# Fitting a minibinder to a charged site on a YbaK domain

How does a small protein grip a surface where charged side chains surround only a modest nonpolar patch? Salt bridges compete with water, while hydrophobic packing demands a close fit. This site, on a bacterial YbaK/aminoacyl-tRNA synthetase-associated domain-containing protein, posed both problems.

Target sequence: MPQSEPGDTVLSRIHAILGGAGVDYRHLTHEPTPTSEDSARVRGEPLEIGGKALVLKADGRFLLVVMSAACRLDSKRLKKHLKAKSMRFATSEELLELTGLVPGSVPPFGRPLLELELLADVSVMAHPRIAFNAGALTESIIMRTSDWETVAKPQELIDVCLDPPGAPRPG

Starting binder, a 65-residue minibinder: SLENMMKRMMRRALMRLYWMLKRMAKASGGETRDMLEEMMRMTLQMMMAVRPDPDDDDDDDILKP

Co-folded model of the target and the binder:
Amino acid sequence: MPQSEPGDTVLSRIHAILGGAGVDYRHLTHEPTPTSEDSARVRGEPLEIGGKALVLKADGRFLLVVMSAACRLDSKRLKKHLKAKSMRFATSEELLELTGLVPGSVPPFGRPLLELELLADVSVMAHPRIAFNAGALTESIIMRTSDWETVAKPQELIDVCLDPPGAPRPG
Amino acid sequence: SLENMMKRMMRRALMRLYWMLKRMAKASGGETRDMLEEMMRMTLQMMMAVRPDPDDDDDDDILKP
């Protein structure tokens, strides 16, 4: 996998996209955060506003799905929605080839940043802010969800969270 | 089932409301936009609360404009 040039990293491209759109956002540099719980801790933000980016392969094509870090993917529901005969997560090797990124560092942006169709789950859209790792496990961005949607332009809104809000406590 | 049919009908009505609120929010600024975006989020929360069973779920329940 060819490395990005200085000033052409995924992070630098996100800064250019957000700056070019004139939206407010907060950028943090921190120790590596391989899990969503680690990310929430270092950001000082609730887990649920974390936007986890899942790369899946469905019937030979790769998709980027963004959902709340507090939710688990309901694979059956998504597979049915896509009318897919087969579906699985991308391997780390596939992810590296497609994006140049390690697991956990994928931002919630598809084309043109990453050559992936972007789907957004209701669970992430139901919060006023979204927080994500921005191309490295050491870099977080927090921004208004409506601004993120305007810039990232998810192709579809879906509802595939395994444990939707309203579950019995302490659920 | 009748329950799932009613849930799909409710979700369609909520999505019409959601898209209307979104159009209004895009045309607004300041406190008005903030209020409309909060109403949009509340609408999505209601959507999740009335989710039909996946076995009865048709492709017409997708959250498109």
């Amino acid at each position: 996998m060819p490395q990005s040039e200085p000033g052409d990293t995924v992070l630098s491209r996100i800064h250019a996209i957000l700056g070019g759109a004139g939206v407010d956002y907060r950028h943090l540099t921190h120790e590596p955060t391989p899990t969503s719980e680690d990310s929430a801790r270092v950001r000082g933000e609730p887990l649920e506003i974390g936007g986890k980016a899942l790369v899946l392969k469905a019937d030979g094509r790769f998709l980027l799905v963004v959902m709340s870090a507090a939710c688990r993917l309901d694979s059956k529901r998504l597979k049915k929605h896509l009318k897919a005969k087969s579906m699985r997560f991308a391997t780390s090797e596939e992810l590296l080839e497609l994006t140049g990124l390690v697991p956990g560092s994928v931002p919630p942006f598809g084309r043109p940043l990453l050559e992936l169709e972007l789907l957004a789950d209701v669970s992430v859209m139901a919060h006023p802010r979204i927080a994500f790792n921005a191309g490295a496990l050491t870099e977080s961005i927090i921004m208004r969800t409506s601004d993120w949607e305007t810039v990232a332009k998810p192709q579809e809104l879906i509802d595939v969270c395994l444990d939707p809000p309203g579950a019995p406590r302490p659920g | 089932s009748l329950e799932n049919m009613m849930k799909r009908m409710m979700r369609r009505a909520l999505m019409r409301l959601y898209w209307m609120l979104k159009r209004m929010a895009k045309a607004s600024g300041g406190e008005t936009r903030d209020m409309l975006e909060e109403m949009m989020r509340m609408t999505l929360q209601m959507m999740m609360a009335v989710r039909p069973d996946p076995d009865d779920d048709d492709d017409d329940d997708i959250l498109k404009p």

All structures here were modeled, and all binding outcomes were predictions drawn from those models, not measurements.

At the start, the binder's second helix lay across the target's Val122, Met125 and Ala126, while Leu63 in its third helix rested on target residues 157–159. Salt bridges reached the target's Arg144, Asp147, Glu149 and Asp159. A script chose the mutations, and each step was compared with the reference, the best design up to that point.

## Step 1: p.Arg41Ile and p.Asp59Trp

These substitutions enhanced predicted affinity, and the variant became the reference. In helix 2, Ile41 packed against the target's Ala126, His127 and Pro128, just as arginine had. In helix 3, Asp59 had lacked a steady partner, whereas tryptophan lay against the target's Arg77 and Asp159. The broad ring may have added useful packing, though neither mutation was tested alone.

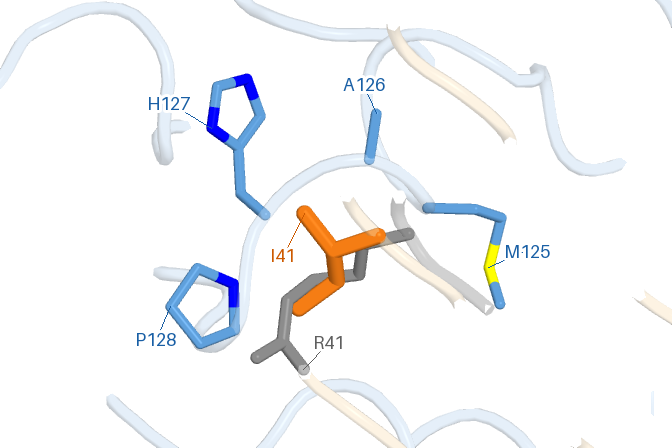
The p.Arg41Ile mutation beside target residues 125–128, with the old side chain gray, the new one orange and the target blue. Throughout, dashed lines are the polar contacts of just the one model drawn; the discussion ignores those that don't recur across predictions.

## Step 2: p.Glu37Leu and p.Asp56Glu

With this pair, modeled recognition continued essentially unaltered, so the reference stayed. Glu37 in helix 2 traded a salt bridge to the target's Arg144 and a hydrogen bond to Ser146 for leucine packing on that serine. Loop position 56 lost only a glancing contact with target Lys80. Gains elsewhere, including a bridge from binder Asp57 to target Arg77, may have compensated.

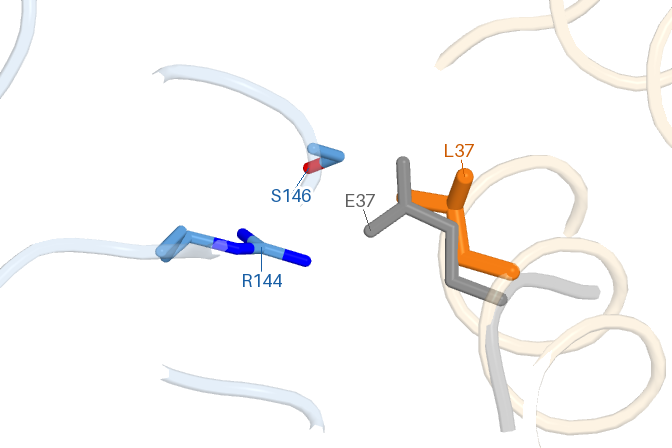
The p.Glu37Leu mutation near target Arg144 and Ser146.

## Step 3: p.Pro54Gln and p.Asp55Glu

Computed affinity was maintained after these loop mutations, which were not kept. Pro54 had grazed the target's Arg77, and glutamine merely brushed Asp74 and Leu162 instead. Neither acid at binder position 55 found a steady partner, suggesting that this stretch contributed little.

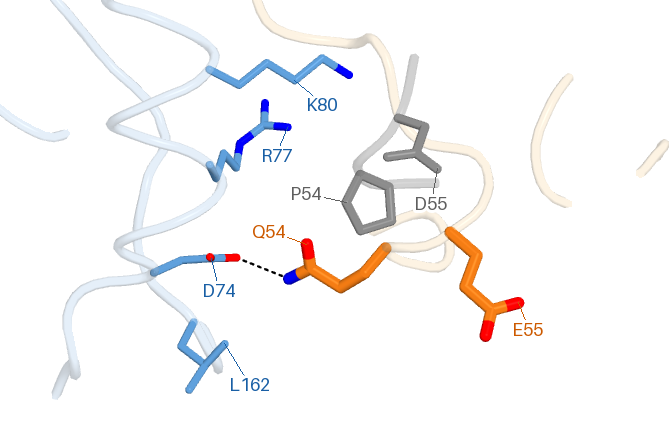
The p.Pro54Gln and p.Asp55Glu mutations with target Asp74, Arg77, Lys80 and Leu162.

## Step 4: p.Ile41Gln and p.Met47Phe

These helix 2 substitutions raised predicted affinity, giving a new reference that also retained Trp59. Gln41 kept isoleucine's packing partners. Met47 had packed on the target's Val122, but phenylalanine reached Asp159 too, plausibly because its rigid ring covered more surface. Binder Trp19 also gained contact with target Leu157, and binder Asp57 bridged to target Arg77, albeit near the like-charged Asp159.

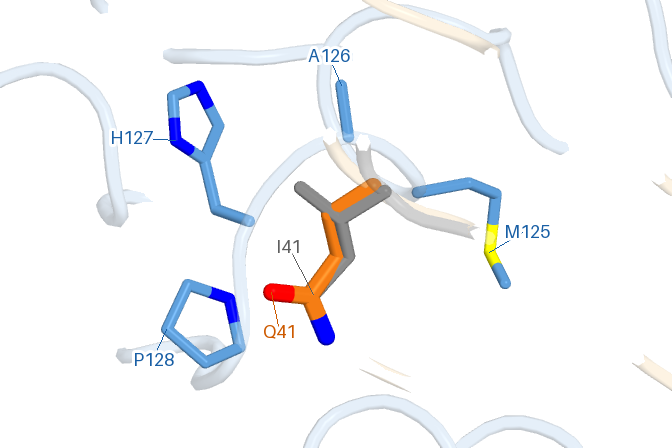
The p.Ile41Gln mutation beside target Met125, Ala126, His127 and Pro128.

## Step 5: p.Met48His and p.Ala49Leu

Modeled recognition deteriorated with these helix 2 mutations, and they were dropped. Met48 had packed on the target's Val122 and Ser123, whereas the more polar histidine only skimmed Pro164. Leucine lost Ala49's contact with target Gly166, and binder Arg51 lost some packing. A flexible nonpolar chain beside a small one apparently fitted better.

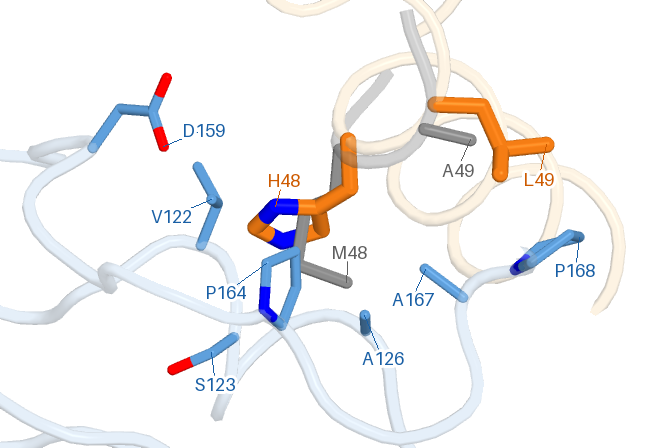
The p.Met48His and p.Ala49Leu mutations with target residues including Val122, Ser123 and Pro164.

## Step 6: p.Phe47Met and p.Trp59Met

Predicted affinity fell sharply, so the reference stood. Met47 retained the target's Val122 but lost Asp159. Trp59 had by now been covering target His81 and residues 158–160, while its replacement only grazed Arg72, and the binder adopted a different pose. Removing both rings may have left too little to hold the earlier orientation.

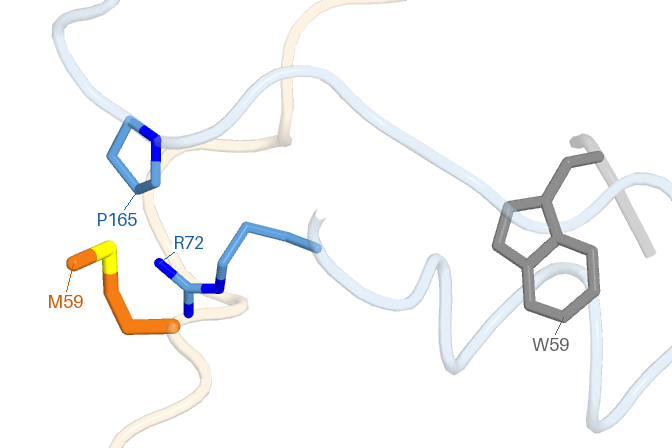
The p.Trp59Met mutation, with the designs superimposed, and target Arg72 and Pro165.

## Step 7: p.Leu44His and p.Ala49Ile

These substitutions greatly reduced predicted affinity and were discarded. Leu44 had packed on the target's Met125 and Ala126, and Ala49 on Gly166, but the variant could not be placed reliably. A polar ring on that nonpolar patch, or extra bulk facing the glycine, could have been responsible.

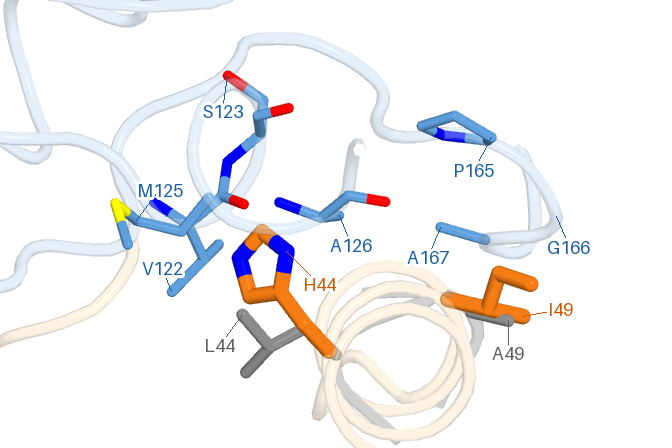
The p.Leu44His and p.Ala49Ile mutations overlaid on the reference pose, with target residues including Met125, Ala126 and Gly166.

## Step 8: p.Glu37Pro and p.Arg51Gln

Recognition worsened in the model, and the reference was retained. Pro37 lost glutamate's bonds to the target's Arg144 and Ser146, and proline tends to distort helices. In the loop, Arg51 had bridged to target Asp159 and hydrogen-bonded to the Cys161 backbone, but the shorter, neutral glutamine kept only packing on Pro164. Binder Arg33 also lost its polar bonds, so the cost could have had several sources.

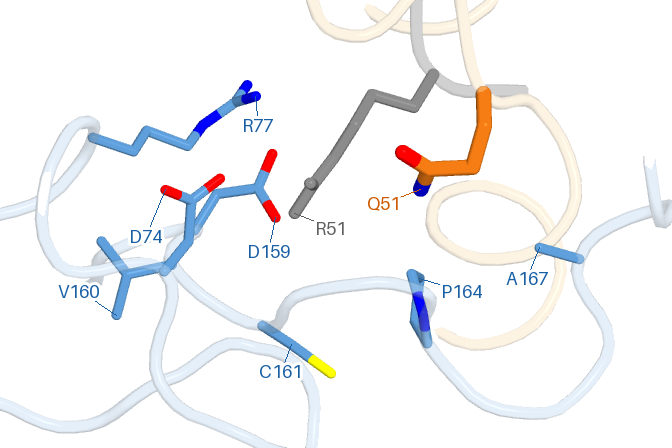
The p.Arg51Gln mutation with target residues including Arg77, Asp159, Cys161 and Pro164.

## Step 9: p.Asp34Glu and p.Trp59Asp

Computed affinity held about level, and the reference did not change. In helix 2, Asp34's salt bridge to the target's Arg144 dwindled to a faint touch with glutamate, while Asp59 made none of tryptophan's contacts. Binder Leu44 gained packing on target Val122, but the contacts did not readily explain such tolerance. Trp59 appeared dispensable in this setting, with Phe47 present.

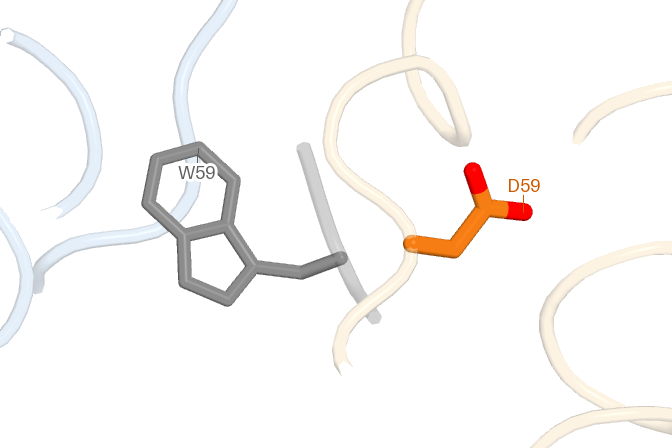
The p.Trp59Asp mutation, with the designs superimposed and no target residue near enough to draw.

## Step 10: p.Gln41Lys and p.Leu63Phe

This pair cut predicted affinity severely and was set aside. Lys41 kept glutamine's partners, and Phe63, like leucine, packed on the target's Val122 and residues 157–159. Elsewhere, binder Trp19 and Asp60 lost packing on target Leu157 and His81, respectively. The larger ring may have displaced its neighbors, but the contacts left the size of the drop unexplained.

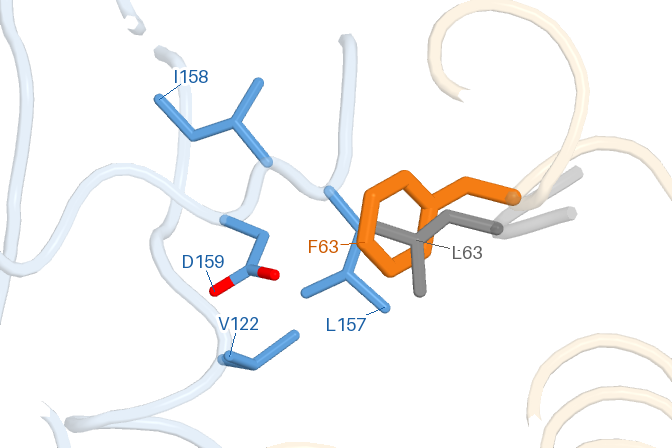
The p.Leu63Phe mutation with target Val122, Leu157, Ile158 and Asp159.

## Step 11: p.Arg51Phe and p.Leu63Tyr

Modeled recognition deteriorated badly, and neither mutation was kept. No trustworthy pose emerged to show new contacts. Phenylalanine could not supply Arg51's bonds to the target's Asp159 and Cys161, and tyrosine may have been too bulky for Leu63's place beside target Val122.

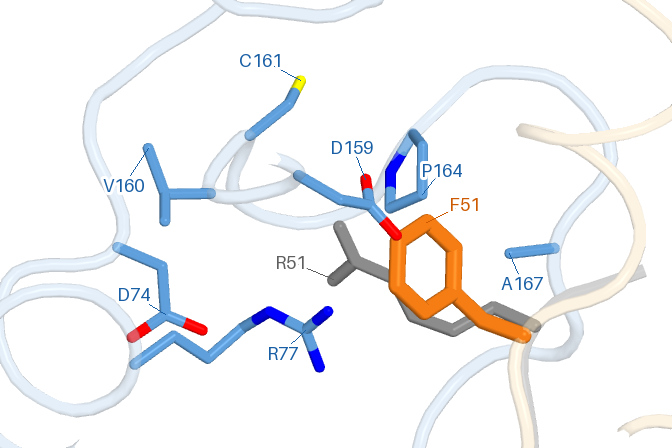
The p.Arg51Phe mutation overlaid on the reference pose, with target residues including Arg77, Asp159 and Cys161.

## Step 12: p.Lys22Tyr and p.Arg33Tyr

Predicted affinity decreased steeply, leaving the reference in place. Lys22 in helix 1 had paired with the target's Glu149, and Arg33 in helix 2 with Asp147 and Ser146. The variant's placement was uncertain, perhaps because neutral tyrosines could replace neither salt bridge.

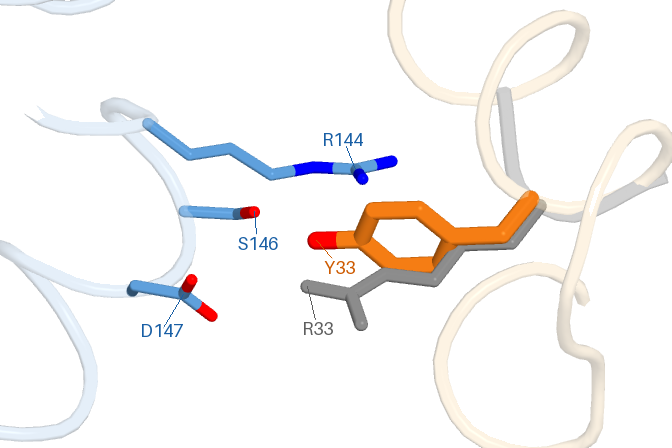
The p.Arg33Tyr mutation overlaid on the reference pose, with target Arg144, Ser146 and Asp147.

## Step 13: p.Phe47Ile and p.Asp60Thr

These substitutions markedly weakened predicted affinity and were not adopted. Ile47 reached the target's Val122 but no longer Asp159, and in helix 3 threonine lost Asp60's hydrogen bond to target His81. The pose shifted, suggesting that one or both contacts had helped seat the binder.

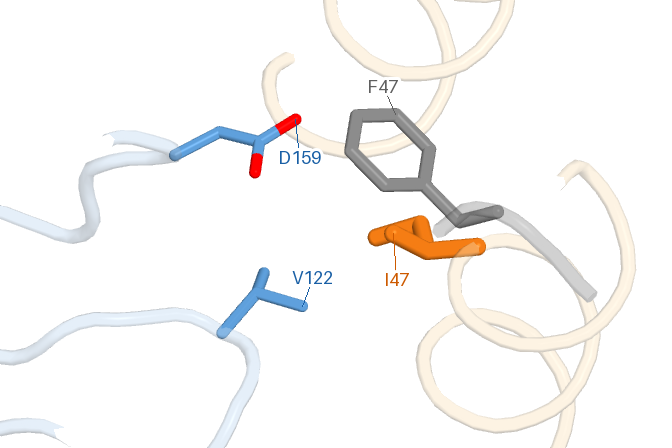
The p.Phe47Ile mutation near target Val122 and Asp159.

## Step 14: p.Phe47Leu and p.Leu63Lys

With these mutations, computed recognition became far poorer, and the reference stayed. Both original side chains had packed on the target's Val122 and Asp159, and the variant had no dependable pose. Shrinking one while putting a charge on the other probably disrupted this shared packing.

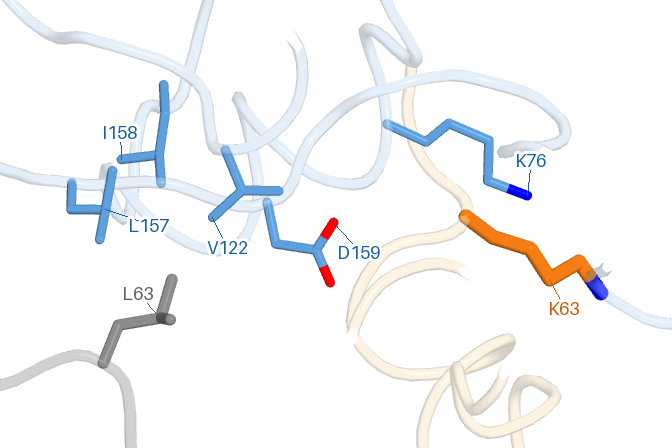
The p.Leu63Lys mutation overlaid on the reference pose, with target Lys76, Val122 and residues 157–159.

## Step 15: p.Asp34Trp and p.Leu44Tyr

Modeled affinity dropped heavily, so the pair was discarded. The binder's position could not be established. Tryptophan removed the acid facing target Arg144, although that bridge had faded harmlessly in step 9. Bulk at either position may have mattered, and tyrosine, like histidine earlier, may have fitted poorly against target Met125 and Ala126.

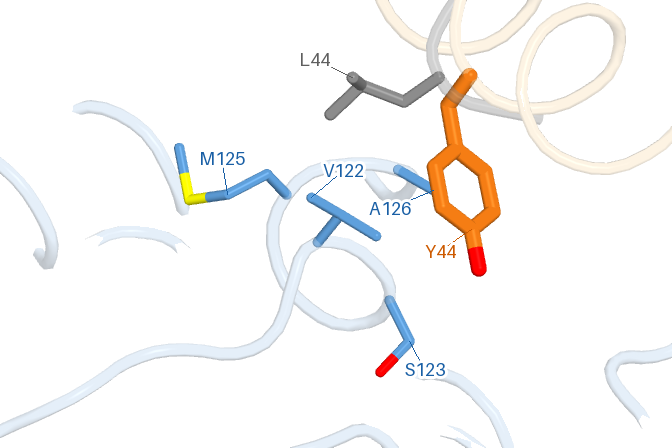
The p.Leu44Tyr mutation with target Val122, Ser123, Met125 and Ala126.

## Step 16: p.Tyr18Arg and p.Gln41Phe

These substitutions strongly reduced predicted affinity and were dropped. In helix 1, Tyr18 had only brushed the target's Met125, while arginine gained a salt bridge to Glu149. Phe41 kept glutamine's partners. Binder Trp19 and Asp57 lost contacts with target Leu157 and Arg77, respectively, though this hardly explained so large a decline. An added salt bridge was no guarantee of progress.

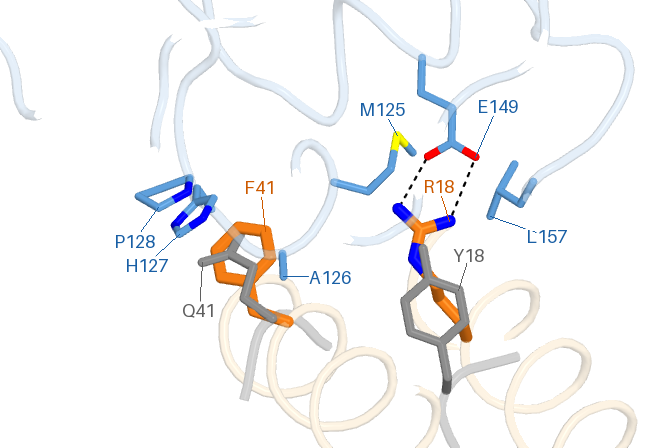
The p.Tyr18Arg and p.Gln41Phe mutations with target residues 125–128, Glu149 and Leu157.

## Step 17: p.Lys7Arg and p.Glu37Ile

Modeled recognition was little changed, and the reference remained. In helix 1, arginine packed on the target's Pro168, which Lys7 had only grazed. Ile37 exchanged glutamate's polar bonds for packing on target Ser146, echoing step 2 and suggesting that those bonds were replaceable. Binder Arg33's bridge to target Asp147 also vanished without evident cost.

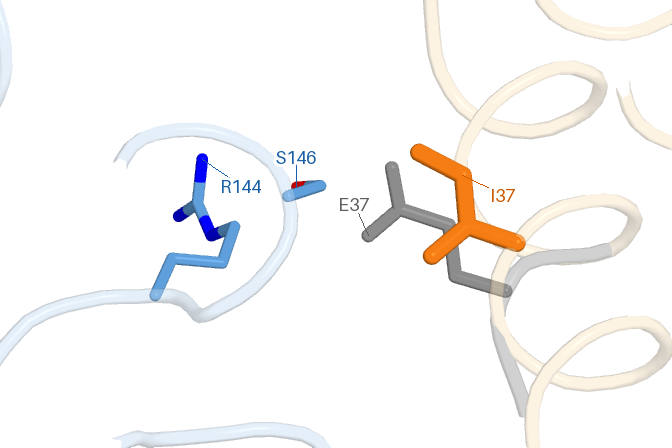
The p.Glu37Ile mutation near target Arg144 and Ser146.

## Step 18: p.Lys7Trp and p.Phe47His

Predicted affinity decreased, and these mutations were not kept. Trp7 found no steady partner. His47 lost the target's Val122 and only skimmed Asp159, while binder Arg11 lost its bridge to that aspartate. A smaller, polar ring seemed a poor substitute for phenylalanine.

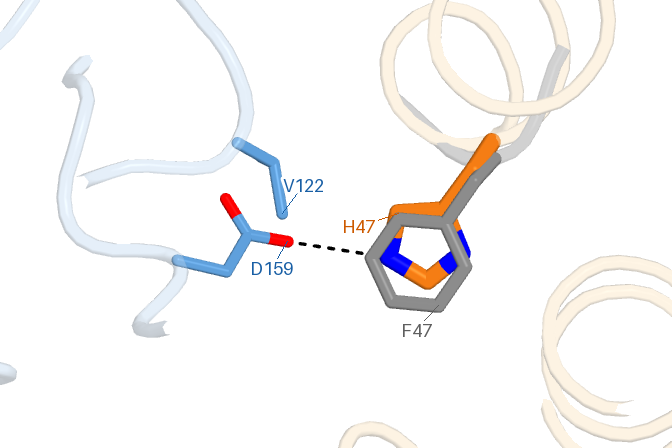
The p.Phe47His mutation near target Val122 and Asp159.

## The resulting design

The best design overall came from step 4, differing from the start by p.Arg41Gln, p.Met47Phe and p.Asp59Trp. Its interface was modeled with confidence, and it was predicted to bind better than the starting binder.

Final sequence: SLENMMKRMMRRALMRLYWMLKRMAKASGGETRDMLEEMMQMTLQMFMAVRPDPDDDDWDDILKP

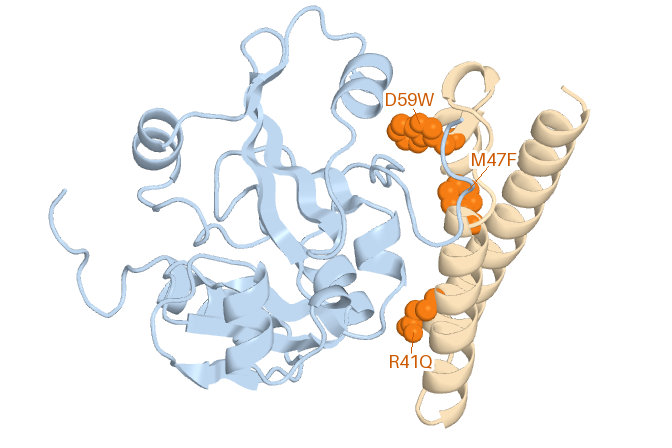
The whole final complex, with the target pale blue, the binder pale orange and side chains that differ from the start as orange spheres.

## What this target asked of a binder

Because mutations came in pairs, individual preferences remained inferences. The predictions favored a nonpolar center over the target's Val122, Met125, Ala126 and residues 157–159: on the binder, phenylalanine at 47, leucines at 44 and 63, and methionine at 48 beside a small Ala49. Around it, they favored keeping binder Arg51 against target Asp159, binder Asp60 against target His81, and the binder's Lys22 and Arg33 facing target acids.

Binder positions 54–56 looked permissive, Glu37 could give way to leucine or isoleucine, and Trp59 packed broadly without appearing essential. Glutamine served at 41, where variants with lysine or phenylalanine fared much worse. Above all, the predictions argued against putting polar or charged groups into the nonpolar center, swapping its leucines for rings, or removing the positive charge at 51.